Engineer: The target is a bacterial addiction module antidote protein of the HigA family. The site is a mostly helical surface with adjoining loops, and the binder is a nanobody.

The target sequence is: MSNQLLYNPHAGEILKEEFLRPLDMSQNALAKAIDVPPNRIHAIIRGIRRVTANTDLRLCKFFSLSNGYFLRLQIDHEIMETNKQIKTELQHIKVYNRSMHIAVA

The starting nanobody is: QVQLVESGGGLVQAGGTLKLSCAASGSDFNPIQMAWYRQAPGKQRELVASILQNGYTNYADSVKGRFTISKDNAENTLYLRMNSLKPEDTAVYYCKAVMMESFGPYHYWGQGTQVTVSS

The two are predicted to dock like this:
Amino acid sequence: MSNQLLYNPHAGEILKEEFLRPLDMSQNALAKAIDVPPNRIHAIIRGIRRVTANTDLRLCKFFSLSNGYFLRLQIDHEIMETNKQIKTELQHIKVYNRSMHIAVA
Amino acid sequence: QVQLVESGGGLVQAGGTLKLSCAASGSDFNPIQMAWYRQAPGKQRELVASILQNGYTNYADSVKGRFTISKDNAENTLYLRMNSLKPEDTAVYYCKAVMMESFGPYHYWGQGTQVTVSS
Repeated sequence: MSNQLLYNPHAGEILKEEFLRPLDMSQNALAKAIDVPPNRIHAIIRGIRRVTANTDLRLCKFFSLSNGYFLRLQIDHEIMETNKQIKTELQHIKVYNRSMHIAVA
Repeated sequence: QVQLVESGGGLVQAGGTLKLSCAASGSDFNPIQMAWYRQAPGKQRELVASILQNGYTNYADSVKGRFTISKDNAENTLYLRMNSLKPEDTAVYYCKAVMMESFGPYHYWGQGTQVTVSS
């Protein structure tokens, strides 16, 4: 039985599912509470808009979280998604070693 | 690894009061959310009350004004104080904690404690 409902969620999914839904708080109510346009919150939750430092600070103040909370979630999501996309390319990159002869192209 | 253990359930007369506890064990217990859910026989599990890390709470309409969720961060314990109990509150009550772990949030559930309200 899986206890993890979201795998590799973007910051907006976390905001919606783990903060708004437990409080029965609408996206519009959140936007009003942190003084941002509602469309910004809607777009972040849908994953079509990135969280900026401005928005992260406002959310972290409201929810009493450490600054950067949502930015770090965004970073983790993006790294995992990009790693899947370029896994083969990464396998061709050699780890730097001081004994490596980089001048040999 | 987080373990949640509920206690405080039992049989109580309608109009009575009961206090449920949920003790958490495990290292680095710092949930972003905790909640009480309940499930009556033949029904789906439903949210009763939730509390976020910042102390904000939410209650199901059916329990507003009668139930109070609270937590003690020093003791890693979640509480549900239930006043003015009704037969309709009869259910198994489950504690939930949400931890932010690798690859996203992870939901931990207790085993439940039975609450039975008789007329």

How do they meet?

Analyst: All structures and outcomes here are computed, not measured. Numbering runs sequentially along each chain, without an antibody scheme. The binder's CDR1 sits against target E18 and P22, while CDR2 covers a hydrophobic patch formed by target F19, P22, L23, F62 and F63. CDR3 follows the target's N-terminal stretch and reaches its I14, L73 and M80. Each trial is compared with the baseline, the best design so far.

Engineer: The first trial combines F103W and Y106A in CDR3. What happens?

Analyst: The pair is predicted to be strongly deleterious. In the baseline, binder F103 rests against target Y7 and M80, with its backbone hydrogen-bonded to target Q4 and N8, and binder Y106 leans on target Q4. The variant has no reliable placement. Either the larger ring at 103 or the missing ring at 106 could be responsible.

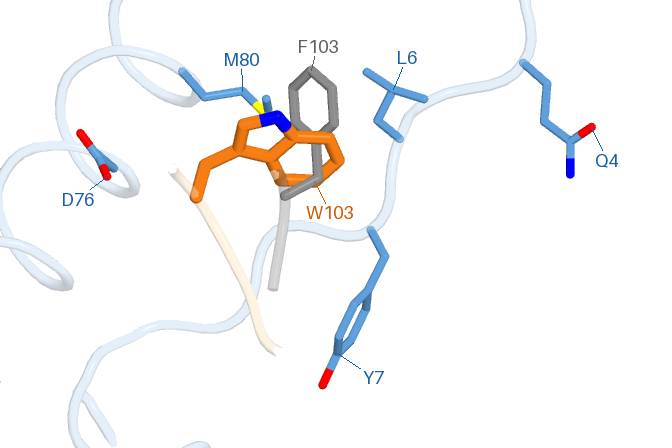
F103W is shown with the old side chain in gray, the new one in orange, and target Q4, L6, Y7, D76 and M80 in blue. Here and below, any dashes link polar atoms that lie close in one sampled model; the description keeps to bonds found in a majority of the models.

Engineer: What about P105L in the same loop?

Analyst: It is predicted to be highly deleterious. Binder P105 nestles among target L6, P9, I14 and E18, and with leucine the binding geometry becomes uncertain. Proline is compact and restricts the backbone, so it may both fit this spot and hold CDR3 in shape.

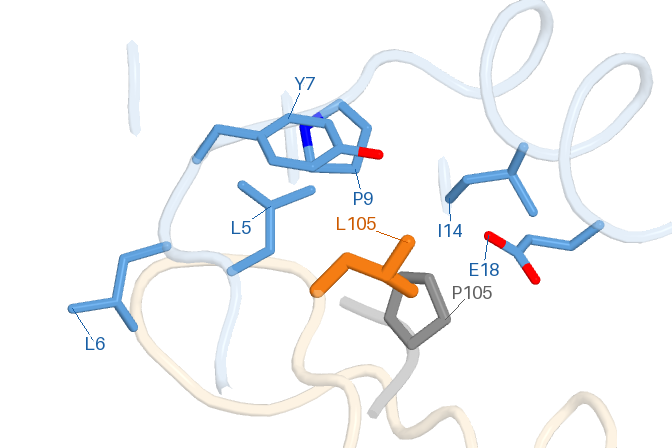
P105L is shown with target L5, L6, Y7, P9, I14 and E18.

Engineer: How does Q33G in CDR1 fare?

Analyst: The prediction is strongly deleterious. Binder Q33 hydrogen-bonds to the side chain and backbone of target E18 and lies against target P22. Glycine has no side chain to do that, which plausibly explains why the variant cannot be placed with confidence.

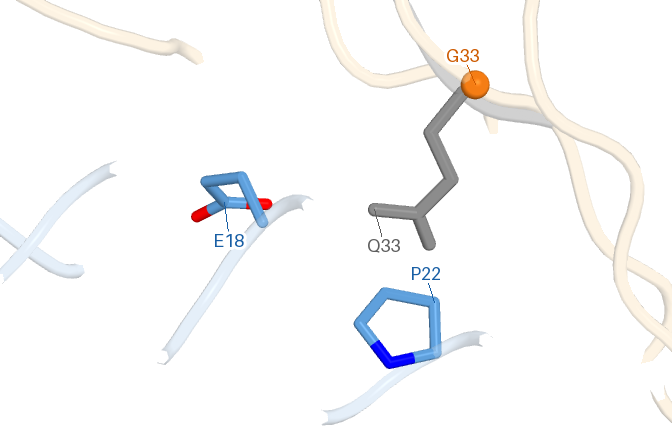
Q33G, laid onto the earlier design's pose, is shown with target E18 and P22.

Engineer: And Y56Q in CDR2?

Analyst: That edit is predicted to be neutral, so the starting design remains the baseline. Binder Y56 contacts target L23 and F62, whereas glutamine keeps only L23. A ring here is apparently not essential.

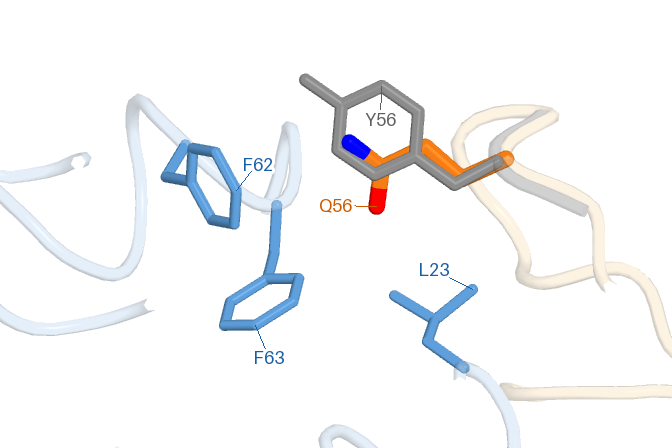
Y56Q is shown with target L23, F62 and F63.

Engineer: What comes of Q33V in CDR1 together with F103W in CDR3?

Analyst: Together they are predicted to be severely deleterious, and no dependable complex emerges. Valine cannot make glutamine's hydrogen bonds to target E18, and tryptophan adds bulk where phenylalanine meets target Y7 and M80. Losing glutamine would fit the Q33G result, but neither edit is isolated.

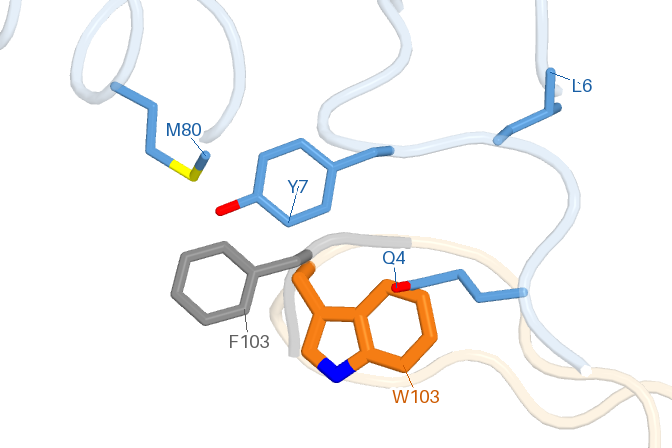
F103W, laid onto the earlier design's pose, is shown with target Q4, L6, Y7 and M80.

Engineer: What does V98E, near the start of CDR3, do?

Analyst: It is predicted to be strongly deleterious. Binder V98 only grazes target E18, yet the glutamate variant has no trustworthy pose. A negative charge beside E18 may repel it and disturb its hydrogen bonds with binder Q33 and H107.

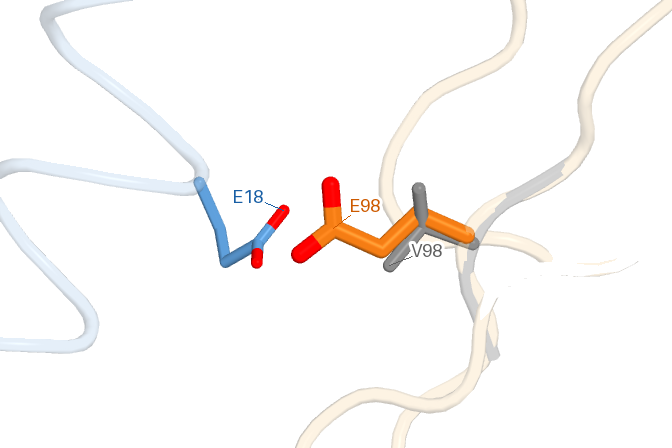
V98E, laid onto the earlier design's pose, is shown with target E18.

Engineer: How about G104S, further along CDR3?

Analyst: This edit is predicted to be beneficial and enters the baseline. Glycine brushes target Q4, L6 and P9, and serine just as lightly brushes target Y7 and P9. The larger changes are nearby. Binder F103 leaves target Y7 and settles against target R72, L73 and D76, while binder M100 loosens from target I14 and L73. Serine is less flexible than glycine, so it may act by favoring a different loop shape.

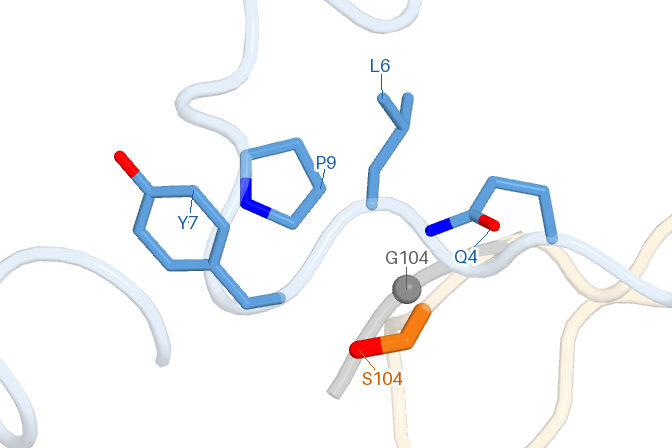
G104S is shown with target Q4, L6, Y7 and P9.

Engineer: What is the result of S50A with Y56F, both in CDR2?

Analyst: The combination is predicted to be beneficial, and both edits are carried forward. Binder A50 stays against target P22 but loses serine's hydrogen bond to its backbone. Binder F56 still covers target L23 and F62, without the bond to the F62 backbone that tyrosine makes in the outgoing baseline. Each edit removes a hydroxyl, which may suit a greasy patch where a hydrogen bond scarcely repays the cost of shedding water. Their separate contributions are unknown.

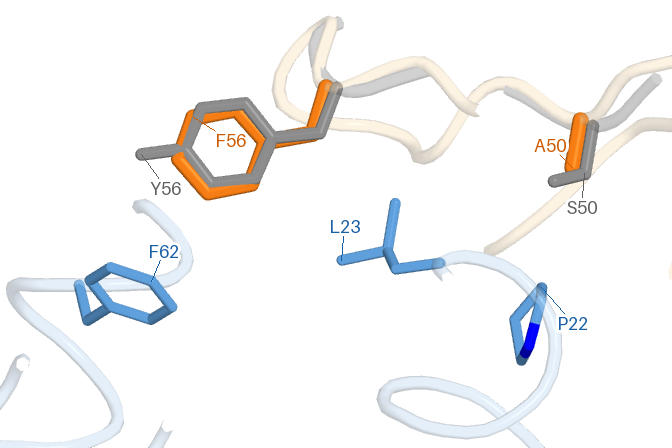
Y56F and S50A are shown with target P22, L23 and F62.

Engineer: And T57I in CDR2 with M100L in CDR3?

Analyst: That pair is predicted to be highly deleterious. Binder residue 57 only skims target L23, before and after. Binder M100 lightly touches target I14, Y69 and L73, while leucine sits more firmly on Y69. These contacts do not explain so large a drop, or show which edit causes it.

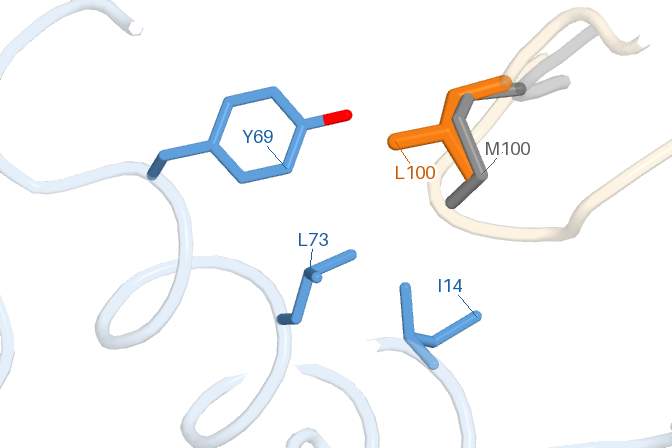
M100L is shown with target I14, Y69 and L73.

Engineer: What happens with F56T in CDR2?

Analyst: It is predicted to be deleterious, so phenylalanine stays. Threonine keeps target L23 but loses target F62, and binder L52 also loses its contact with target F19. Glutamine gives up F62 too and is neutral against tyrosine, so that contact may not be the whole story. The baselines differ, and the short, branched threonine may also loosen the neighboring packing.

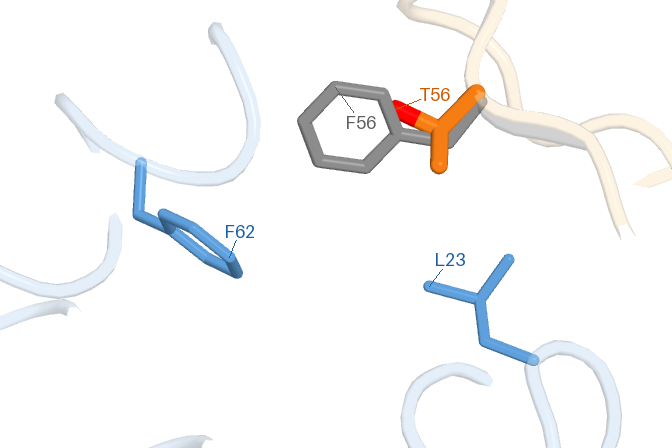
F56T is shown with target L23 and F62.

Engineer: How do N58K in CDR2 and F103K in CDR3 fare together?

Analyst: They are predicted to be strongly deleterious. In the baseline, binder N58 hydrogen-bonds to the backbone of target P22 and touches target L23, while binder F103 lies on target R72, L73 and D76. With the lysines, the docking is uncertain. Lysine may be too long to replace asparagine's bond, and at 103 its charge could meet either attraction from D76 or repulsion from R72.

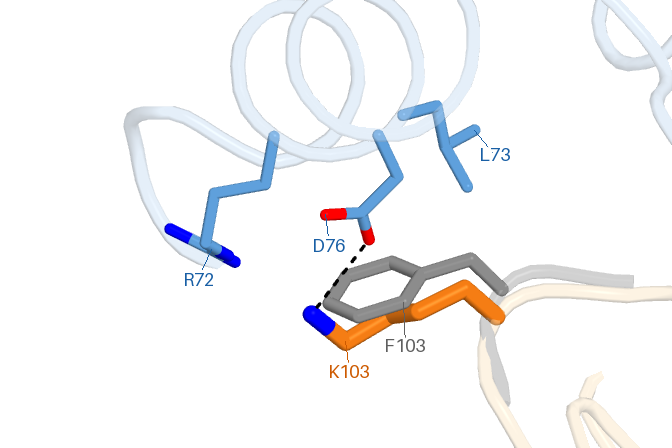
F103K is shown with target R72, L73 and D76.

Engineer: And N58Q with F103L, at the same positions?

Analyst: Again the prediction is strongly deleterious, with no reliable pose. Glutamine keeps the amide but extends it by a carbon, which could spoil the bond to target P22. Leucine stays hydrophobic but offers target R72, L73 and D76 no flat ring. Both paired trials replace binder N58, which suggests that it matters without proving it.

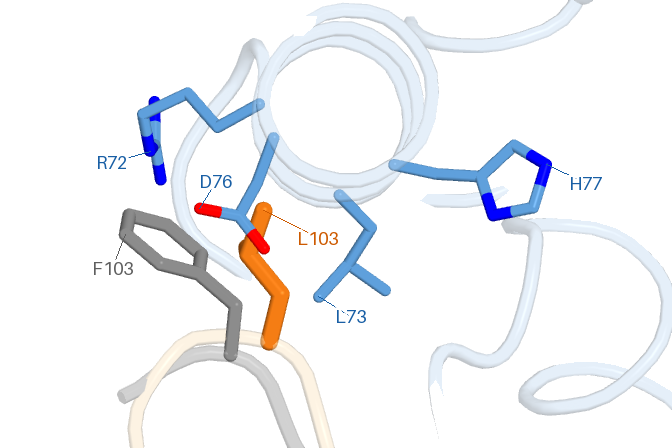
F103L, laid onto the earlier design's pose, is shown with target R72, L73, D76 and H77.

Engineer: What about F103S and S104R, side by side in CDR3?

Analyst: This pair is predicted to be beneficial, and both join the baseline. Binder S103 gives up the ring's contact with target R72, stays against target L73 and D76, and adds a hydrogen bond to D76. Binder S104 only grazes target P9, whereas arginine lightly reaches target L6, Y7, P9 and M80. Binder M100 also regains its packing against target I14.

A hydroxyl is a good partner for a carboxylate, so the new bond may help, though the credit cannot be divided between the edits. Position 103 evidently needs no ring in this setting, which adds to the suspicion about N58 in the preceding trials.

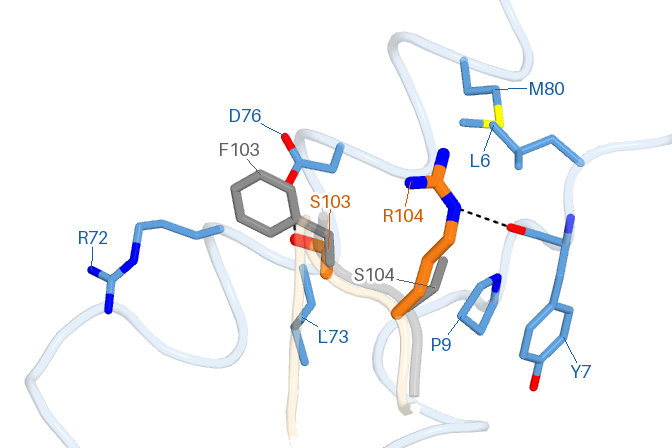
F103S and S104R are shown with target L6, Y7, P9, R72, L73, D76 and M80.

Engineer: What does V98R in CDR3 do?

Analyst: It is predicted to be severely deleterious. Valine's faint contact with target E18 gives way to a complex that cannot be modelled confidently. Arginine might seem a natural partner for E18, but both charges fare badly at binder position 98. The likelier common cause is that a long, charged side chain does not fit there.

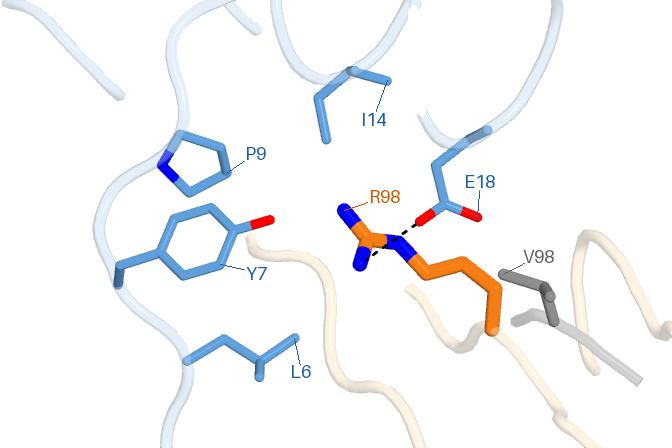
V98R is shown with target L6, Y7, P9, I14 and E18.

Engineer: How about M100R with P105Y, both in CDR3?

Analyst: These edits are predicted to be highly deleterious. In the baseline, binder M100 and P105 both rest on target I14, and P105 also meets target Y7 and E18. The variant has no convincing placement. A charge and a bulky ring might each disrupt the nonpolar packing around I14.

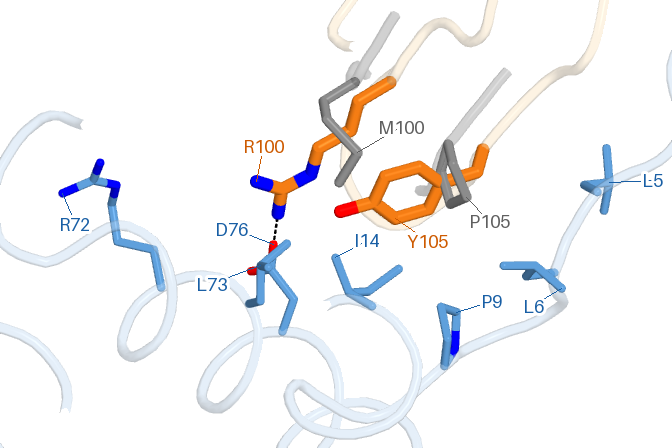
P105Y and M100R are shown with target L5, L6, P9, I14, R72, L73 and D76.

Engineer: And P105Y alone?

Analyst: By itself it is predicted to be strongly deleterious. Tyrosine keeps target I14 and E18, trades target Y7 for L6 and P9, and hydrogen-bonds to E18 and, backbone to backbone, to L6. Binder V98, M100 and Y106 gain packing against target E18, L73 and L5, respectively. However, binder S103 loses its contact with target L73 and its bond to target D76. As with leucine, removing proline may reshape the loop at a cost that added contacts do not repay.

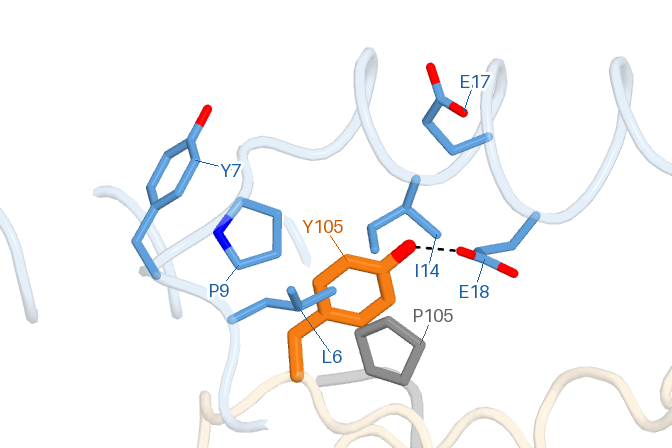
P105Y is shown with target L6, Y7, P9, I14, E17 and E18.

Engineer: What happens when V98R and P105Y are combined?

Analyst: The outcome is predicted to be strongly deleterious, as it is for each alone. Binder V98 and P105 both border target E18, and enlarging them together leaves no credible pose. Nothing suggests that either edit compensates for the other, and the baseline stands.

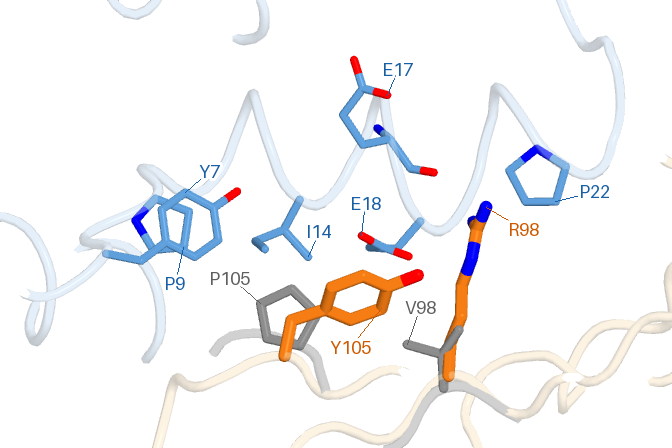
P105Y and V98R, laid onto the earlier design's pose, are shown with target Y7, P9, I14, E17, E18 and P22.

Engineer: Which design is best overall?

Analyst: It is the one carrying S50A, Y56F, F103S and G104R, the last by way of serine. It is predicted to be far better than the start, and its interface is modelled with confidence.

Its sequence is: QVQLVESGGGLVQAGGTLKLSCAASGSDFNPIQMAWYRQAPGKQRELVAAILQNGFTNYADSVKGRFTISKDNAENTLYLRMNSLKPEDTAVYYCKAVMMESSRPYHYWGQGTQVTVSS

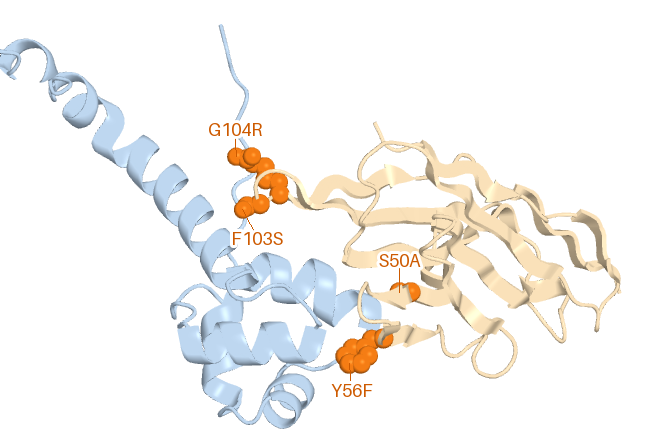
The final complex is shown with the target in pale blue, the binder in pale orange, and the side chains that differ from the start as orange spheres.

Engineer: So what does this target want from a binder?

Analyst: The predictions favor hydrogen-bonding partners for target E18, supplied by binder Q33 and H107, with binder I32 and P105 packed around it. On the hydrophobic patch of target F19, P22, L23, F62 and F63, they favor the nonpolar binder residues A50, L52 and F56, flanked by the short amides of N54 and N58, which bond to the target's backbone.

In CDR3, they favor a compact valine at 98, methionine at 100 against target I14, and proline at 105. Serine at 103, bonded to target D76, is favored together with arginine at 104.

The predictions argue against removing the glutamine at 33, putting long, charged side chains at 98, replacing proline with bulkier residues at 105, or shrinking 56 to threonine. Changes at 58 and 100, and tryptophan at 103, also look risky, though that evidence comes only from paired edits.